User: The target is a Mop domain-containing protein from Flavobacterium: MNVLQGIITEIKSHEGLSLVKVKANDFVFSSIVLDTPETAGYLKLDNVVKIIFKETEVIISTALNPNISIQNQLLCRVESIKKGVILSQVTLMAGKQTIESIITTNACEQLALHENDNVMALIKTNEVSLSAHD

The starting nanobody, numbered sequentially along its chain: EVQLQASGGGLVQAGGSLRLSCAASGSINSMYVFAWYRQSPGKERELVAKSLTGRKIYADSVKGRFTISNDAAKNTVDLQMNSLKPEDTAVYYCNANVYVQVDGRVYKYDVWGQGTQVTVSS

A model of the two together, with the target as the first chain:
Amino acid sequence: MNVLQGIITEIKSHEGLSLVKVKANDFVFSSIVLDTPETAGYLKLDNVVKIIFKETEVIISTALNPNISIQNQLLCRVESIKKGVILSQVTLMAGKQTIESIITTNACEQLALHENDNVMALIKTNEVSLSAHD
Amino acid sequence: EVQLQASGGGLVQAGGSLRLSCAASGSINSMYVFAWYRQSPGKERELVAKSLTGRKIYADSVKGRFTISNDAAKNTVDLQMNSLKPEDTAVYYCNANVYVQVDGRVYKYDVWGQGTQVTVSS
Repeated sequence: MNVLQGIITEIKSHEGLSLVKVKANDFVFSSIVLDTPETAGYLKLDNVVKIIFKETEVIISTALNPNISIQNQLLCRVESIKKGVILSQVTLMAGKQTIESIITTNACEQLALHENDNVMALIKTNEVSLSAHD
Repeated sequence: EVQLQASGGGLVQAGGSLRLSCAASGSINSMYVFAWYRQSPGKERELVAKSLTGRKIYADSVKGRFTISNDAAKNTVDLQMNSLKPEDTAVYYCNANVYVQVDGRVYKYDVWGQGTQVTVSS
């Protein structure tokens, strides 16, 4: 699990669904939650929240401005690569924070990933969860 | 605005060593791809070494003698020059491709430092 801390900066709600923007350092995450400010008290502007997403849901692009519908796009540098037989764990630096990505070793090789590469980390809005701080 | 400051040049005898250093300043949260170029009087600027993503590229004339290294935490790049020859006499320039993300979009621009003179006497 990747867990970051951020501050809610925007909430757009419609019929039990909210699109929430959360600022974490220099990045703004988008998350879709099945809550509204009326149903979940933590959904308030300026509240501190946890931003949660699985390592297996972090897509890596070597194109830095990909034309793709994924809304969470973070400029990262590859810090380390731990290659397994089937799966590789890629540690990314997003500013001062680390993000873990798990991709197939085939994908890692096809992308020719190396330490210190500049890449985009891509996470779909529906794969990002929010949790109240404490 | 990112600025590059190169240092470490000077006069050295043939067979000697020098270490050039280049530091990037200005932008926080920028990512850099560094290179060293050199230019002798009356000649075109030529690539000496480049620190690509996960790879290092050297001009044939310096392979085995020069080593490029970068420290991402300090935003610096160094060029260790060993077994120097009079033919290595030139002004050495550091260069960076700088990547910054602003409002989700990544911008790329090219930055050059002022040169540092390296003189190798026989």

Expert: All structures and effects on binding here are computed estimates, not measurements.

User: The first variant has N29Q in CDR1, with Y99W and R105K in CDR3. Binder N29 hydrogen-bonds to target D26, while Y99 and R105 rest against target L64 and N65, respectively. In which direction does this push binding?

Expert: Downward, in the prediction, with no reliable placement on the target. The replacements are conservative, so exact size and reach may matter here.

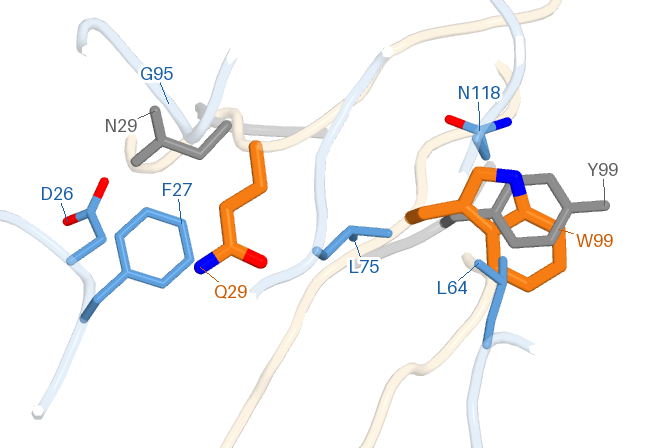
N29Q and Y99W near target D26 and L64, with old side chains gray, new ones orange and target residues blue. The close-ups each come from a single predicted structure, whose polar contacts are dashed; the text goes by what most predictions agree on, which may be fewer bonds.

User: Are Y99T, G104K and V106I, all in CDR3, harmful or helpful? Binder Y99 meets target L64, and G104 grazes N65. Binder V106 touches target L64, L75 and M120, and its backbone hydrogen-bonds to N65.

Expert: Harmful, apparently: predicted binding falls and the pose is uncertain. Threonine may be too short to replace tyrosine, or lysine may restrict the loop.

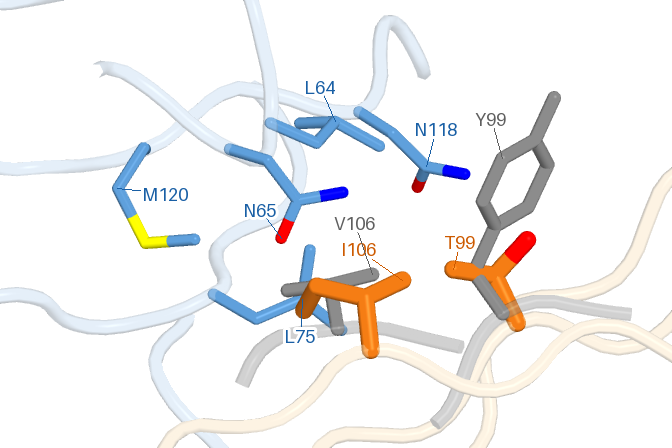
V106I and Y99T with target L64, N65, L75 and M120.

User: Should Y99V, G104V and R105L be considered a gain-of-binding variant? The original binder residues lie along target L64 and N65.

Expert: No, it is predicted to lose binding, and no clear pose emerges. Extra hydrophobicity may not compensate for losing the aromatic ring or glycine's flexibility.

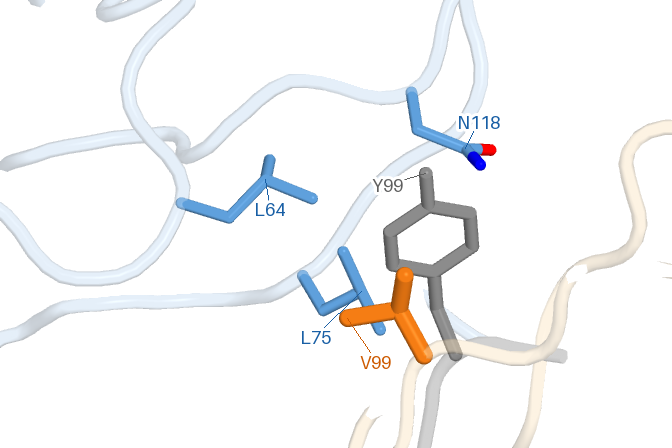
Y99V, overlaid on the earlier pose, with target L64, L75 and N118.

User: Does G54L with Q101R outperform the running best? Binder G54, in CDR2, shares a backbone hydrogen bond with target E115. Binder Q101, in CDR3, touches target L74 and L75 and hydrogen-bonds to the backbone of Q73 and L75.

Expert: No, it is predicted to underperform, without a dependable pose. Glutamine's amide both donates and accepts hydrogen bonds, which arginine probably cannot mimic, though G54L may contribute too.

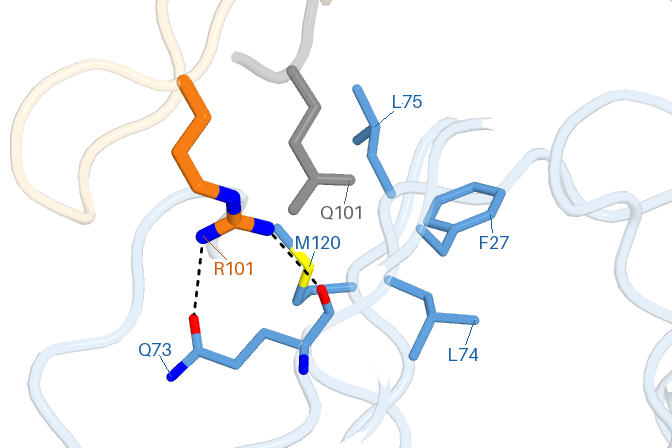
Q101R with target F27, Q73, L74 and L75.

User: Which way do M31F, Y99W and V106A push binding? Binder M31, in CDR1, lies against target L75, C76, R77 and N118. Binder Y99 and V106 share target L64, with V106 also reaching L75 and M120.

Expert: Downward, as modelled, and the placement is unresolved. Alanine may leave the hydrophobic patch underfilled, but the three effects cannot be separated.

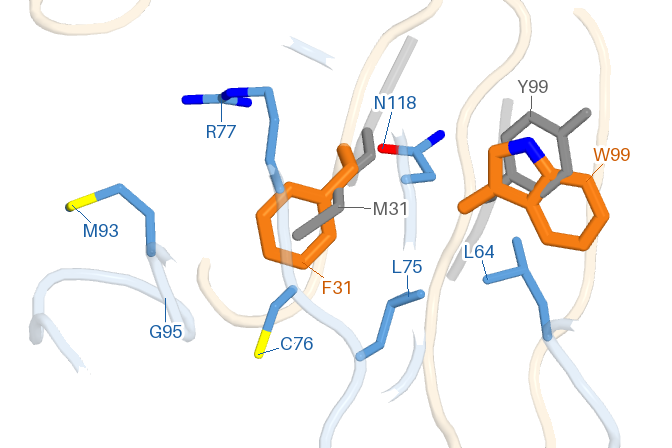
M31F and Y99W with target L64, L75, C76 and R77.

User: Are G54P, Y99W, R105P and V106L harmful or helpful? Binder G54 bonds to target E115, and the others sit around target L64 and N65.

Expert: Harmful, the prediction suggests, with no trustworthy pose. Proline restricts the backbone and lacks an amide hydrogen, which could disturb either loop.

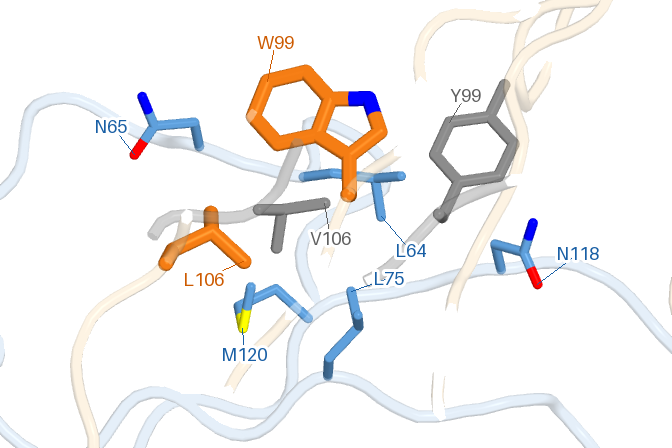
V106L and Y99W with target L64, N65, L75 and M120.

User: Is T53Y, G54T, G104A and R105D a gain-of-binding variant? Binder T53, in CDR2, hydrogen-bonds to target D117, G54 bonds to E115, and G104 and R105 adjoin N65.

Expert: No, computed binding drops and the pose is indeterminate. Tyrosine may crowd threonine's site, although both glycines are also lost. The starting design remains the running best.

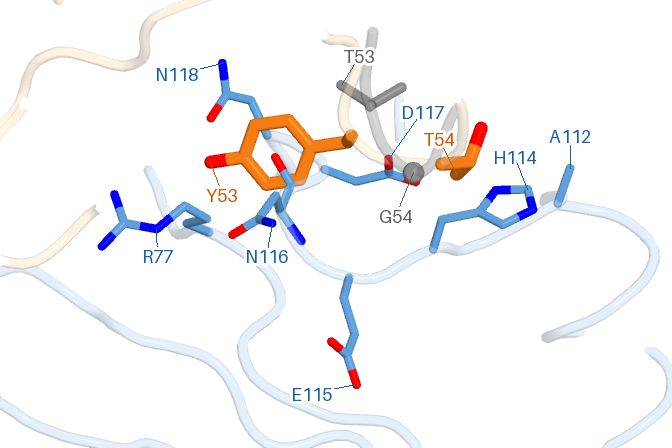
T53Y and G54T, overlaid on the earlier pose, with target E115, D117 and N118.

User: Does G54Y with V106I outperform the running best? Binder G54 has its backbone bond to target E115, and V106 contacts target L64, N65, L75 and M120.

Expert: Yes, it is predicted to, and it becomes the running best. The pose shifts: binder Y54 lies against target T62 and L111, and I106 against M120. Binder T53 gains target T62 and a hydrogen bond to the N118 backbone, while Y99 gains N65. The larger side chains may favor this new seating, but neither earns the credit alone.

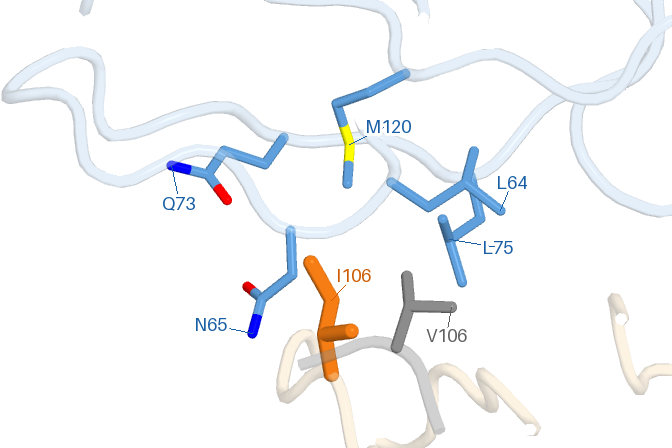
V106I with target L64, N65, L75 and M120.

User: In which direction do Y54K, V100A, Q101H and I106T push binding? Binder Y54 meets target T62 and L111, V100 brushes L75, and I106 meets M120. Binder Q101 now touches target F27 and L75 and keeps its backbone partners.

Expert: Sharply downward, by prediction, with no credible pose. Histidine may miss glutamine's hydrogen bonds, and polar threonine may suit target M120 poorly.

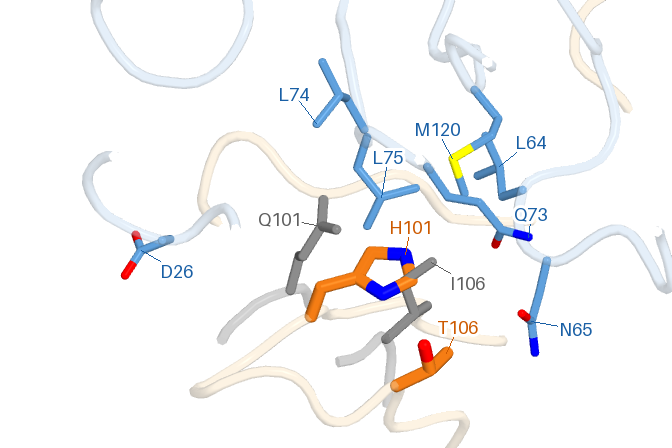
Q101H and I106T, overlaid on the earlier pose, with target Q73, L75 and M120.

User: Are Y32F, Y54G and R105D harmful or helpful? Binder Y32, in CDR1, skims target N118, Y54 rests on T62 and L111, and R105 now has no lasting contact.

Expert: Helpful, apparently: predicted binding improves, making this the running best. Binder F32 still skims target N118, G54 grazes L111 and A112, and D105 has no steady partner. Binder framework A72 gains a backbone hydrogen bond to target R77. These contacts hardly explain the gain, but Y54 appears dispensable.

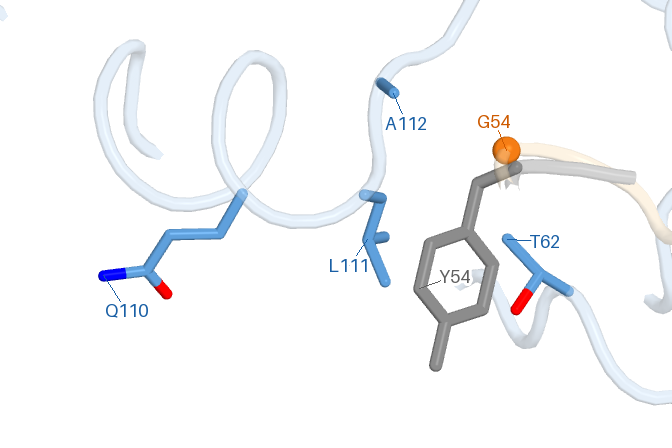
Y54G with target T62, L111 and A112.

User: Is N29D, S30A and N97D a gain-of-binding variant? Binder N29 now only brushes target D26. Neither S30 in CDR1 nor N97 in CDR3 holds a contact.

Expert: No, predicted binding is about neutral. Binder A30 and D97 stay unengaged, and D29 puts a negative charge near target D26 without evident net cost.

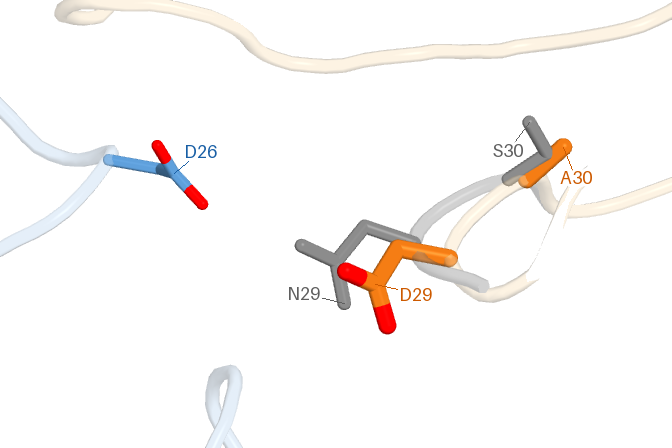
N29D and S30A with target D26.

User: Do S30A and N97D alone outperform the running best? Neither original residue steadily touches the target.

Expert: No, computed performance is on par, probably because neither engages the target afterward. Binder I106 picks up target N65, with no clear benefit.

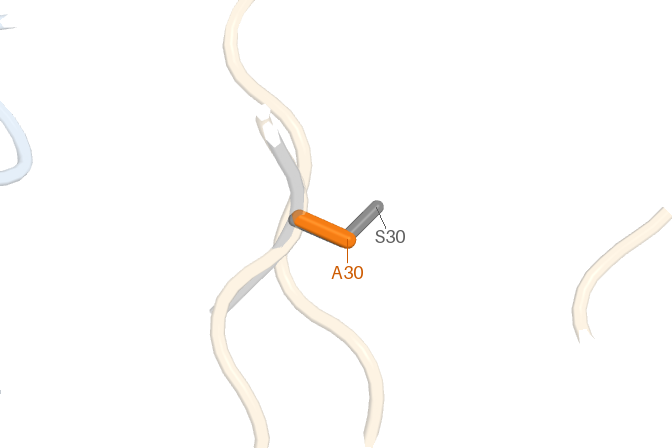
S30A, with no target residue close enough to draw.

User: Which way do N29D and S30A push binding? Binder N29 grazes target D26, and S30 has no steady partner.

Expert: Nowhere; predicted binding stays about level. Neither new residue holds a contact, suggesting both positions are peripheral. None of these neutral variants is carried forward.

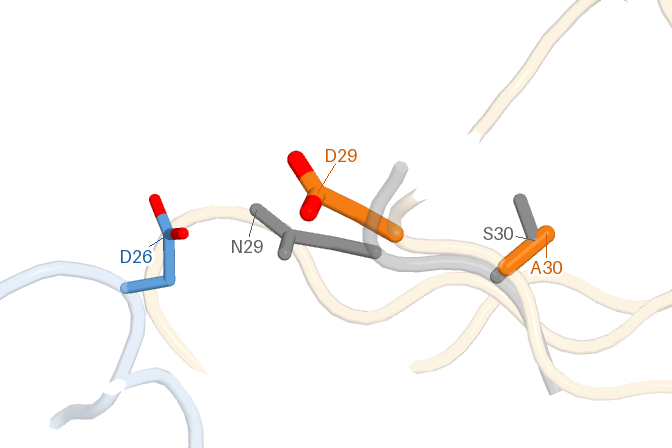
N29D and S30A with target D26.

User: Are Q101T and D103N harmful or helpful? Binder Q101 touches target F27 and L75 and bonds to the Q73 and L75 backbone. Binder D103, in CDR3, forms a salt bridge with target K23 and a backbone hydrogen bond with D26.

Expert: Very harmful, in the prediction, and no firm pose remains. Threonine probably falls short of glutamine's partners, and neutral asparagine cannot form the salt bridge. Either could be responsible.

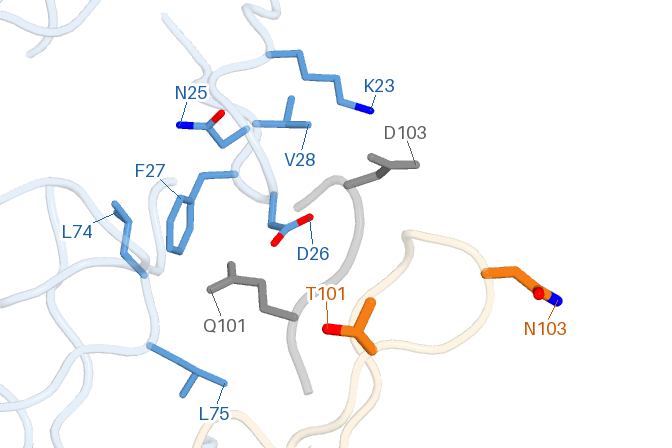
Q101T and D103N, overlaid on the earlier pose, with target K23, D26, F27 and L75.

User: Is I28D, S30A, M31F and N97D a gain-of-binding variant? Binder M31 lies against target L75, C76, R77 and N118. Binder I28, in CDR1, lacks steady contacts, as do S30 and N97.

Expert: Yes, it is predicted to gain binding and becomes the running best. Binder F31 covers target L75, C76 and N118, A30 brushes R77, and D28 and D97 stay unengaged. Binder F32 gains a backbone hydrogen bond to target N118, while A72 loses its bond to R77. Since S30A with N97D is neutral, M31F or I28D likely contributes. The ring may fit this patch well, and its earlier loss alongside Y99W and V106A could reflect those companions or the earlier pose.

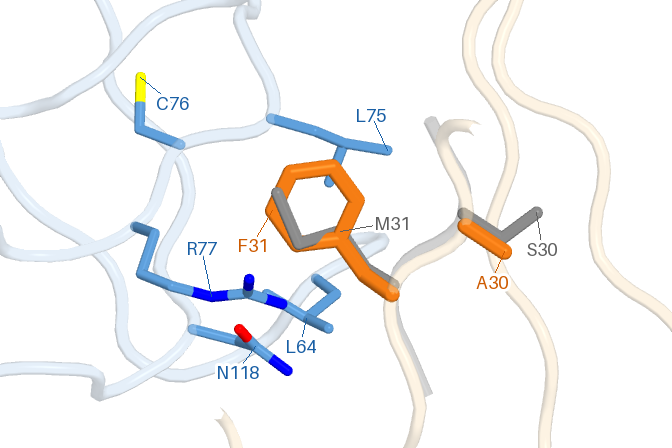
M31F and S30A with target L75, C76, R77 and N118.

User: Which design is best overall?

Expert: This last one, carrying I28D, S30A, M31F, Y32F, N97D, R105D and V106I, with G54 restored. It is predicted to bind far better than the start, with a confidently modelled interface: EVQLQASGGGLVQAGGSLRLSCAASGSDNAFFVFAWYRQSPGKERELVAKSLTGRKIYADSVKGRFTISNDAAKNTVDLQMNSLKPEDTAVYYCNADVYVQVDGDIYKYDVWGQGTQVTVSS

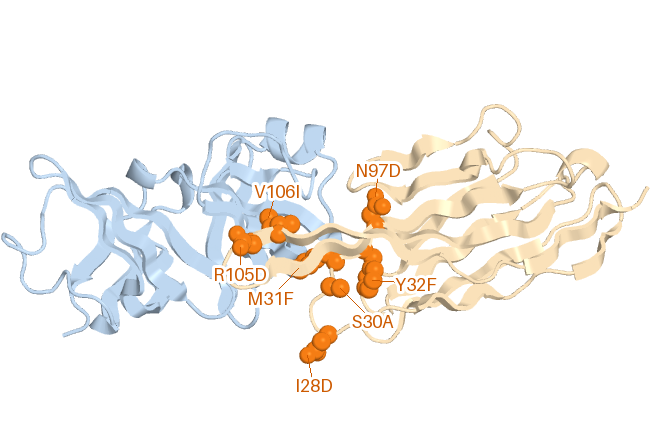
The final complex, target pale blue and binder pale orange, with side chains that differ from the start as orange spheres.

User: What does this target want from a binder?

Expert: The predictions favor hydrophobic packing combined with bonds to the target's backbone. For packing, they favor aromatic binder F31 on target L75 and C76, aromatic Y99 on L64 and N65, and aliphatic I106 on M120.

On the polar side, they favor the amide of binder Q101 at the target Q73 and L75 backbone, acidic D103 opposite K23, and small T53 beside T62 and D117, bonding to the N118 backbone. The binder's backbone adds bonds from F32 to target N118, and from D103 and G104 to target D26.

They argue against replacing binder Y99, Q101, D103 or G104, or shrinking residue 106. Every variant doing so has weaker predicted binding, though always with other replacements present. Binder positions 29, 30 and 97 look tolerant in the later pose, and glycine suffices at 54.